Scientist: The target is anthranilate phosphoribosyltransferase: MLTAIVLIDTAPDVIPEVAETVAGLAGVSEVYSVTGRADLVAIVRVRDHDKLADVIADGISKVPGVVRTETLLAFRAYSQVDLEQAFEIGLED

The starting binder is a nanobody: QVQLVETGGGLVQPGGSLRLSCTASGFTFNDLVSYWVRQAPGKGLEWLSGINDDGSLKSYARSVKGRFTISRDNAKNTLYLQMNSLQPDDTAVYFCVKFGFDYVRLTTYDYWGQGTQVTVSS

The two are predicted to dock like this:
């Protein structure tokens, strides 16, 4: 499972419309309206790299009102759930 | 090299209509989301409308919704803006904008036309 964090700049009049459209795209798990350097942040989760490019290039970046995207590829997640799952596997016999 | 050429501007009286065209060479519209943007004298850029690659999704700024219609003809590599009920404050240079996608950087970057002047005056 690959995860990417996509920073989205929108045209100013259409932030809610863009957010709703992006949230409905396959591969997009969550969309947040944020403060700071971007208007929206989308969390993309897909099985392989080819699917990641499809979601970002053919999906998010083609939503009318999206004026810029920037993608941060996630290399490692830090969560208590991941630690517990790995520990359970390691306890096997 | 991508070249975007806008045509169809000119002088029109209030309440009139114009249809702007934007033709691309060097790349096709099929891959790109496309926008119309304008700049009135002494003012900043104002985003007006956008359309996705196959034309199935369109969006409009509140200032032009109901008066302007965006469309595309991918066979002719051409983007259109039908402008109805034009008023003097629609006077501006109108630009066609297209966004390319960099598959290495996973980001967008833009291509701009030269602009076409629209003047609405009595």
């Amino acid at each position: 499972m690959l995860t990417a964090i996509v920073l989205i700049d929108t045209a100013p009049d259409v932030i809610p419309e863009v957010a709703e459209t992006v949230a409905g795209l396959a591969g997009v798990s969550e969309v947040y309206s944020v403060t700071g350097r971007a208007d929206l942040v989308a969390i993309v989760r897909v099985r392989d790299h080819d699917k990641l490019a499809d979601v970002i290039a053919d999906g998010i970046s083609k939503v009318p009102g999206v004026v810029r995207t920037e993608t941060l590829l996630a290399f490692r997640a830090y969560s208590q759930v991941d630690l517990e799952q790995a520990f359970e596997i390691g306890l096997e016999d | 090299q991508v070249q975007l050429v806008e045509t169809g501007g000119g002088l029109v009286q209030p309440g009139g209509s114009l249809r702007l065209s934007c033709t691309a060479s060097g790349f096709t519209f099929n891959d790109l989301v496309s926008y119309w943007v304008r700049q009135a004298p002494g003012k900043g850029l104002e985003w007006l409308s956008g359309i996705n690659d196959d034309g199935s999704l369109k969006s409009y700024a509140r200032s032009v919704k109901g008066r302007f219609t965006i469309s595309r003809d991918n066979a002719k590599n051409t983007l259109y803006l039908q402008m109805n009920s034009l008023q003097p404050d629609d006077t501006a240079v109108y630009f066609c904008v297209k966004f390319g996608f960099d598959y290495v950087r996973l980001t967008t970057y833009d291509y701009w036309g030269q602009g076409t002047q629209v003047t609405v005056s009595s």

Colleague: Every structure and binding outcome here is a computer prediction, not a measurement.

Scientist: With residues numbered sequentially along each chain, the first step is V33A in the binder's CDR1, where valine rests against target K62. True or false: it boosts predicted affinity.

Colleague: False; predicted affinity goes down, and the starting design remains the current lead. The variant has no reliable binding pose. Alanine lacks valine's two methyl groups, so it may leave too little packing in this particular sequence.

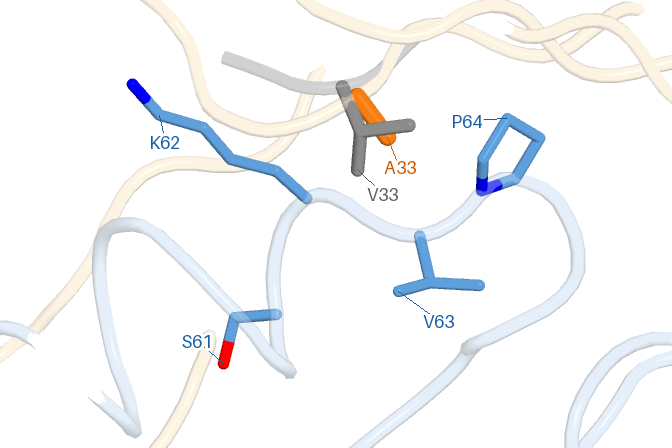
Binder V33A beside target S61, K62, V63 and P64, with the old side chain gray, the new one orange and target residues blue. Throughout, dashed lines are the polar contacts of just the one model drawn; a bond that most other predictions lack is treated as absent in the text.

Scientist: Next is Y35S/Y103M/L106Q. Binder Y35 covers target G65, V66 and V67, hydrogen-bonding to the G65 and V66 backbone. In CDR3, Y103 touches target A53 and A57, while L106 meets target T71 through packing and a backbone hydrogen bond. Where does this land relative to the current lead?

Colleague: Below it, by prediction, with no dependable pose. Removing two aromatic rings and making a leucine polar plausibly costs hydrophobic packing, but the effects cannot be separated.

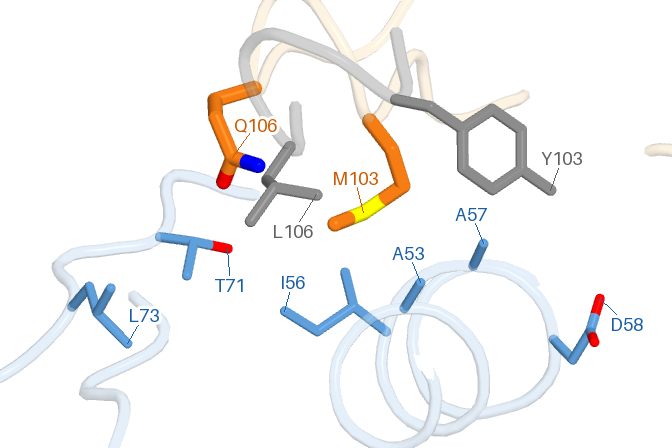
Binder L106Q and Y103M with target A53, I56, A57 and T71.

Scientist: In CDR2, I51 grazes target P64 and N52 leans on it. CDR3's T108 hydrogen-bonds to the backbone of target T69. Judge I51F/N52L/T108A: does modelled binding drop?

Colleague: Yes, modelled binding drops, and the binder's placement becomes uncertain. Extra bulk at 51 or the loss of polar groups at 52 and 108 could be responsible.

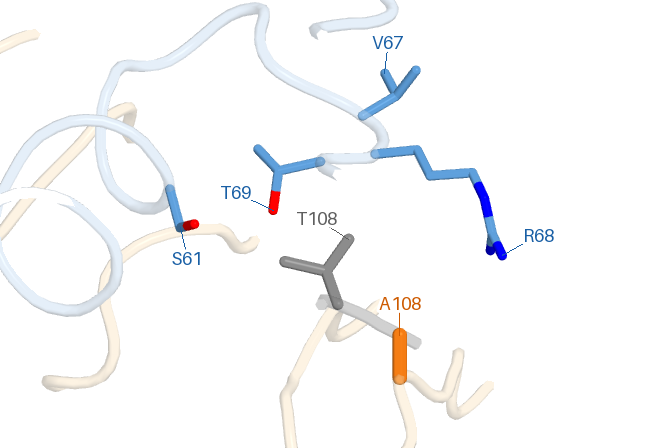
Binder T108A, laid onto the earlier design's pose, with target S61, V67, R68 and T69.

Scientist: N30 in CDR1 has no lasting contact with the target. Is predicted binding weaker or stronger with N30S?

Colleague: Neither; the prediction is about the same, so the substitution is not kept. Serine also finds no steady partner, which probably explains the tolerance. Elsewhere, binder L32 picks up target S61, while binder T108 loses its hydrogen bond to target T69.

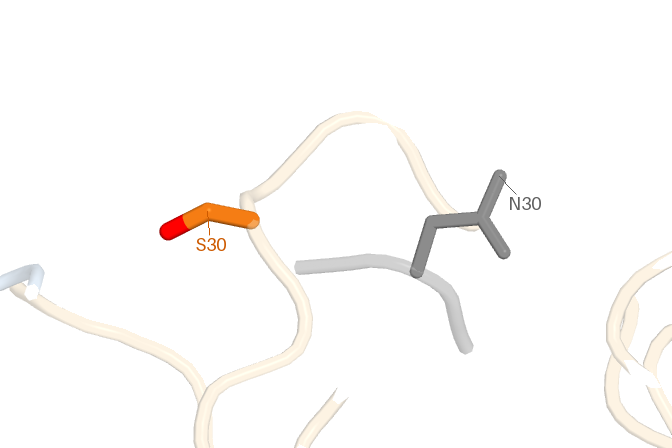
Binder N30S, with the old binder laid onto the new pose and no target residue near enough to draw.

Scientist: CDR2's K58 brushes target P64, and its neighbour S59 sits against that proline and bonds to its backbone. Binder T108 bonds to the backbone of target T69. True or false: K58L/S59K/T108F raises computed affinity.

Colleague: False; computed affinity falls, and no clear pose emerges. Both hydroxyls that reach the target's backbone give way to larger side chains, so crowding or lost bonding may contribute, though no single substitution can be blamed.

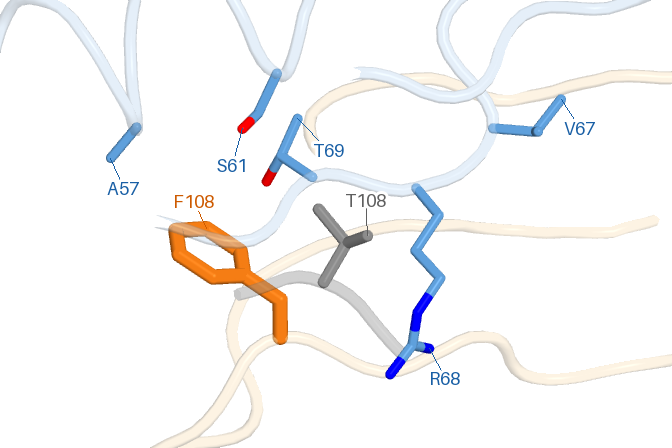
Binder T108F, laid onto the earlier design's pose, with target A57, S61, V67, R68 and T69.

Scientist: CDR3's T107 also hydrogen-bonds to the backbone of target T69. Where does T107E land against the current lead?

Colleague: On par in the prediction, so threonine stays. The hydrogen bond disappears, and the new carboxylate lies near the similarly charged target E70. Both look unfavorable, so the contacts do not explain the level result.

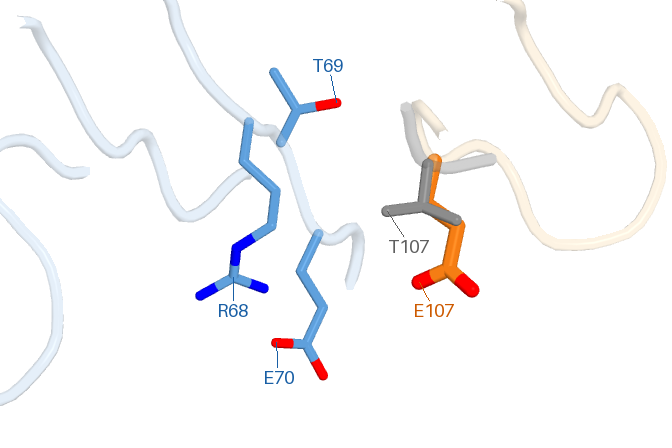
Binder T107E with target R68, T69 and E70.

Scientist: L57 in CDR2 lies against target P64. Judge L57W: is binding expected to drop?

Colleague: Yes, it is expected to drop, and the variant cannot be placed with confidence. Aromatic rings often stack well on proline, but tryptophan may be too large for a spot shared with binder N52 and S59.

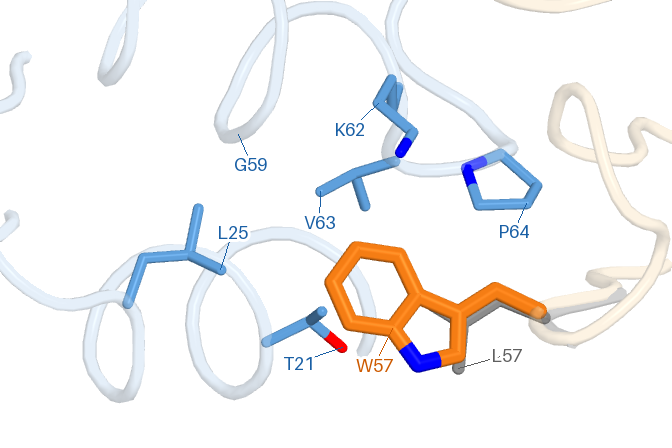
Binder L57W with target T21, L25, K62, V63 and P64.

Scientist: Binder N52 touches target P64, CDR3's F101 covers I56 and A57 on a target helix, and binder T108 bonds to target T69. Weaker or stronger in the model: N52Q/F101I/T108L?

Colleague: Weaker in the model, without a trustworthy pose, so the starting design still leads. A longer amide, a lost ring and a lost hydroxyl could each disturb the fit.

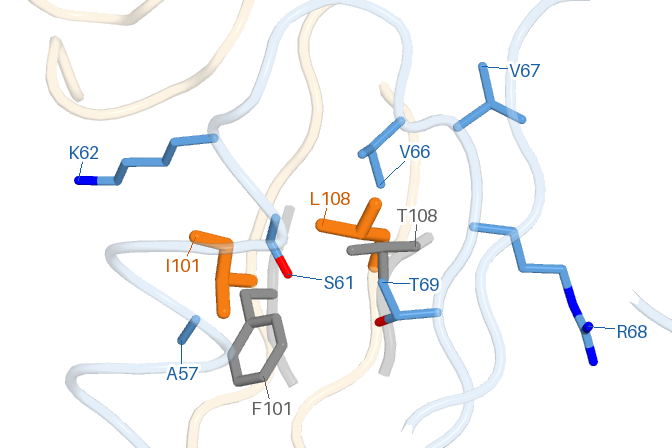
Binder T108L and F101I with target A57, S61, V67, R68 and T69.

Scientist: CDR3's F99 presses on V67 in a target strand. True or false: F99L improves predicted affinity.

Colleague: True, predicted affinity rises sharply, and this becomes the current lead. Leucine keeps the contact with target V67, while binder L32 gains target S61 and framework W47 gains target G65. Binder Y35 gives up its packing on target G65 and its hydrogen bonds to the G65 and V66 backbone. A smaller, still hydrophobic side chain probably lets the surrounding surfaces settle together, outweighing those losses.

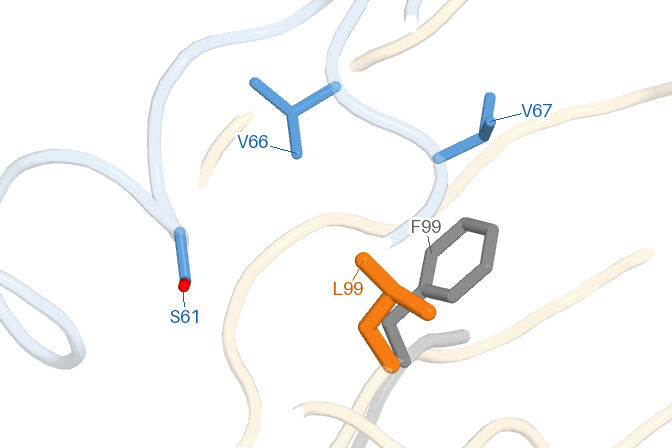
Binder F99L with target S61, V66 and V67.

Scientist: On top of F99L comes N30S/V33A/T107S. Binder N30 has no steady partner, V33 now touches target K62, V63 and P64, and binder T107 bonds to the backbone of target T69. Where does this variant land?

Colleague: Above the current lead in predicted binding, so all three substitutions carry forward. Binder S30 still has no steady contact. Binder A33 keeps target K62 and forms a backbone-to-backbone hydrogen bond with target S61, while binder S107 bonds to the backbone of target T71. Framework R62 also gains packing on target D13, and binder L106 on target A53.

Smaller side chains may allow a closer approach, though none earns individual credit. V33A alone is unfavorable in the starting design, so its effect may depend on the residues around it.

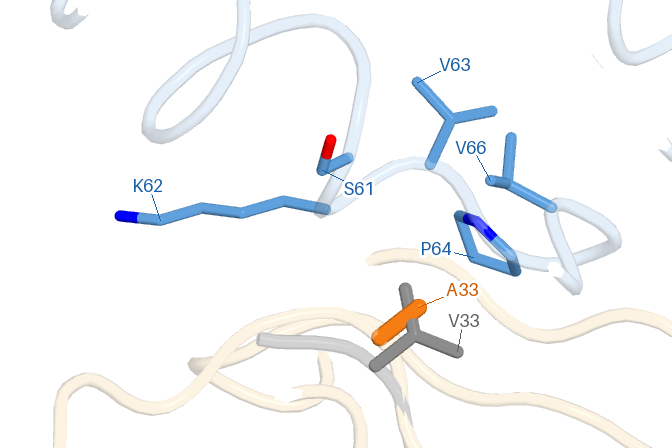
Binder V33A with target S61, K62, V63, P64 and V66.

Scientist: CDR1's D31 skims target K62, binder L99 nestles against target V66 and V67, and binder S107 bonds to target T71. Judge D31Y/L99M/S107Q: does computed binding drop?

Colleague: Yes, computed binding drops steeply. Tyrosine and methionine keep their predecessors' contacts, but glutamine loses the hydrogen bond and only brushes target T69 and E70. A backbone-to-backbone bond gained between binder L106 and target T71 does not compensate. Position 107 is a plausible suspect, although this step does not isolate it.

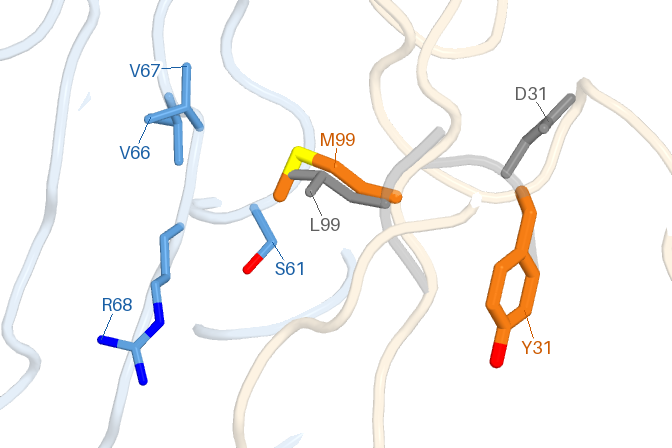
Binder L99M and D31Y with target S61, V66, V67 and R68.

Scientist: S107Y changes only that serine, with its bond to the backbone of target T71. Is predicted binding weaker or stronger?

Colleague: Much weaker, by prediction. Tyrosine loses the bond and scarcely reaches target T69 and E70, and binder L99 slips off target V66. A short hydroxyl side chain seems to suit this strand in the current lead. The earlier tolerance of T107E involves a different background and a different bond, so the preference may be specific to this arrangement.

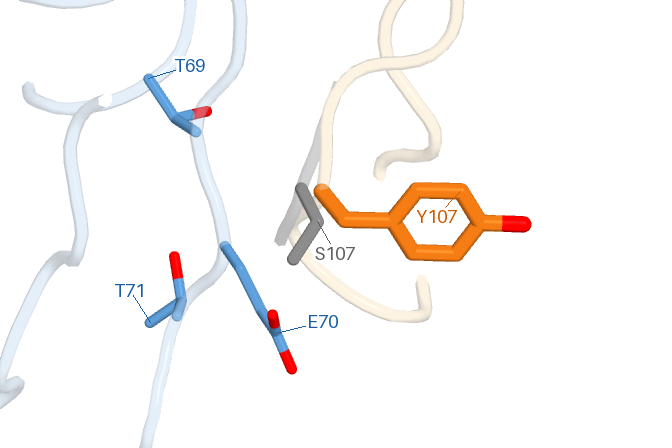
Binder S107Y with target T69, E70 and T71.

Scientist: In the current lead, binder S59 simply rests on target P64. True or false: S59R boosts modelled affinity.

Colleague: False; modelled affinity stays level, and serine remains. Arginine lies along target V14, E17 and P64, hydrogen-bonding to target T21 and the backbone of E17 and P64. Binder R62 meanwhile loses its packing on target D13. That loss, or the cost of ordering a long charged side chain, may cancel the gains.

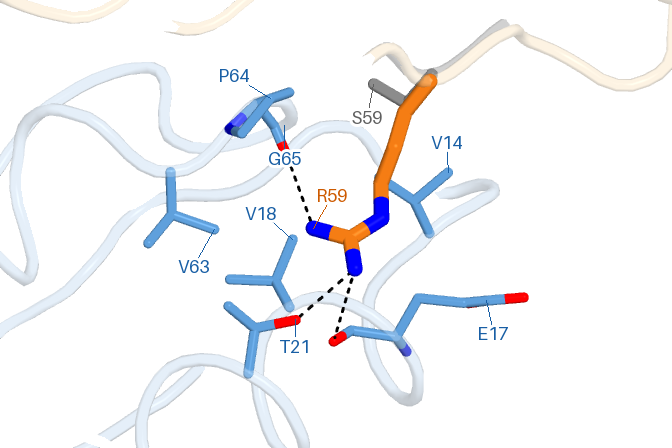
Binder S59R with target V14, E17, T21 and P64.

Scientist: CDR1's L32 touches target A57, S61 and K62. Binder A33 bonds to target S61 and touches K62, and binder N52 meets target P64. Where does L32T/A33W/N52D land?

Colleague: Far below the current lead in the prediction, with no settled pose. Tryptophan may obstruct the close backbone approach at 33, threonine offers less hydrophobic surface, and aspartate puts a charge by the proline. Any of these could matter.

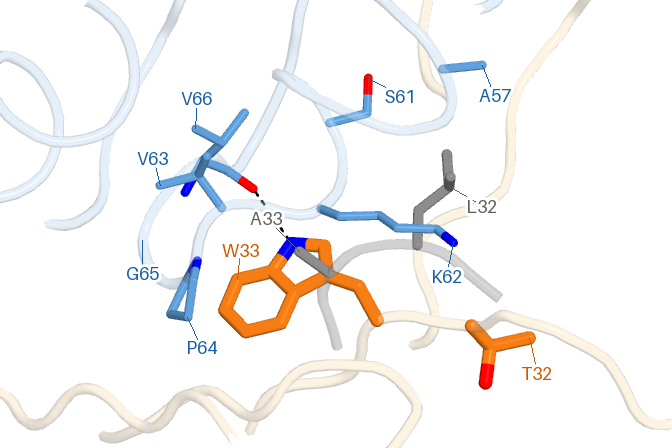
Binder A33W and L32T with target A57, S61, K62, V63 and P64.

Scientist: Binder F101 sits over target I56 and A57. Judge F101M: does predicted binding drop?

Colleague: No, predicted binding holds steady, and the current lead is unchanged. Methionine keeps target A57, and binder L106 takes up target I56, while binder T108 loses packing on target T69. Neighbouring hydrophobic residues seem able to share coverage of this helix.

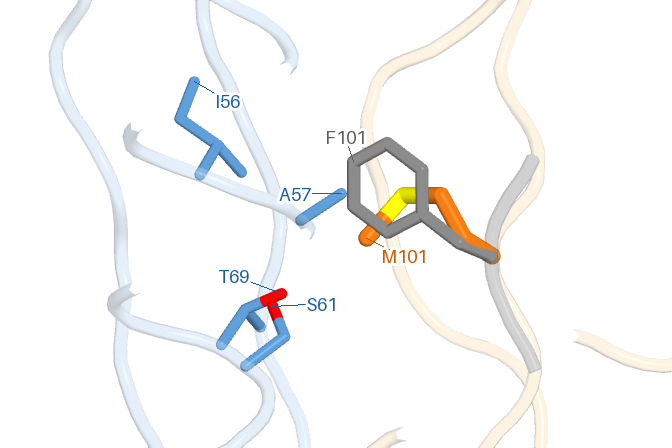
Binder F101M with target I56, A57, S61 and T69.

Scientist: Binder L99 contacts target V66 and V67. Weaker or stronger in the model: L99G?

Colleague: Far weaker in the model. Glycine makes no steady target contact, and binder R62 loses both its packing and its backbone hydrogen bond with target D13. Together with F99L, this suggests an optimum size: the target's valines need a hydrophobic partner, and leucine fits them better than phenylalanine.

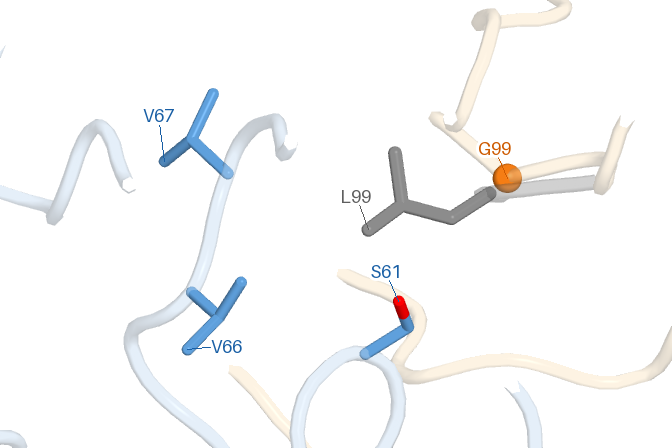
Binder L99G with target S61, V66 and V67.

Scientist: Binder D31 lightly touches target K62, and binder Y103 covers target A53 and A57. Binder L106 contacts target L52, A53 and T71, with its backbone bonding to T71. True or false: D31E/Y103L/L106N increases expected affinity.

Colleague: False; expected affinity falls heavily, and the pose is unresolved. Shrinking 103 and making 106 polar plausibly uncovers the target's hydrophobic helix face, though the individual contributions are unknown.

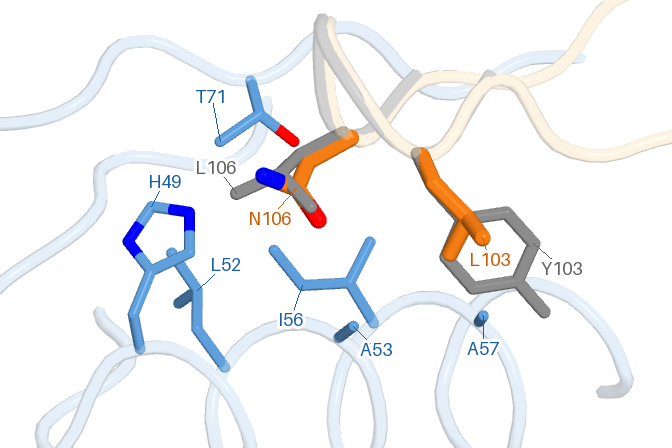
Binder L106N and Y103L with target L52, A53, I56, A57 and T71.

Scientist: Which design comes out best overall?

Colleague: N30S/V33A/F99L/T107S, which has a confidently modelled interface and is predicted to bind far better than the start. Its sequence is: QVQLVETGGGLVQPGGSLRLSCTASGFTFSDLASYWVRQAPGKGLEWLSGINDDGSLKSYARSVKGRFTISRDNAKNTLYLQMNSLQPDDTAVYFCVKLGFDYVRLSTYDYWGQGTQVTVSS

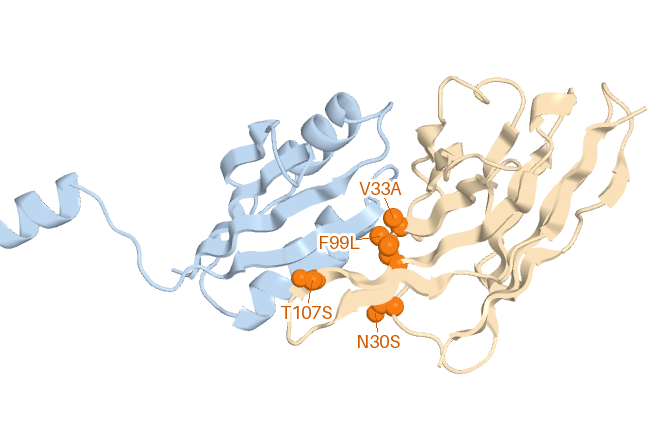
The whole final complex, with the target pale blue, the binder pale orange and side chains that differ from the start as orange spheres.

Scientist: What does this target want from a binder?

Colleague: The predictions favor well-sized hydrophobic side chains and close contact with the target's backbone. The clearest preferences are leucine at binder 99, against target V66 and V67, and serine at binder 107, reaching the backbone of target T71. Alongside these, a small alanine at binder 33 accommodates a backbone bond to target S61.

Binder F101, Y103 and L106 give hydrophobic cover to the target helix from L52 to A57, with methionine tolerated at 101. Binder N52, L57 and S59 surround target P64, binder L32 spans target A57, S61 and K62, and binder T108 hydrogen-bonds to target T69. The binder's aromatic Y35 and W47 add packing, and salt bridges join binder D53 to target K62 and binder R62 to target D13. Most of these roles are inferred from the modelled structure, without an isolated substitution to support them.

The predictions disfavor glycine at 99 and large aromatics at 57 or 107. More tentatively, they disfavor combinations that make 106 polar, enlarge 33 or remove the hydroxyl at 108. Added contacts alone, as with S59R, need not improve predicted binding.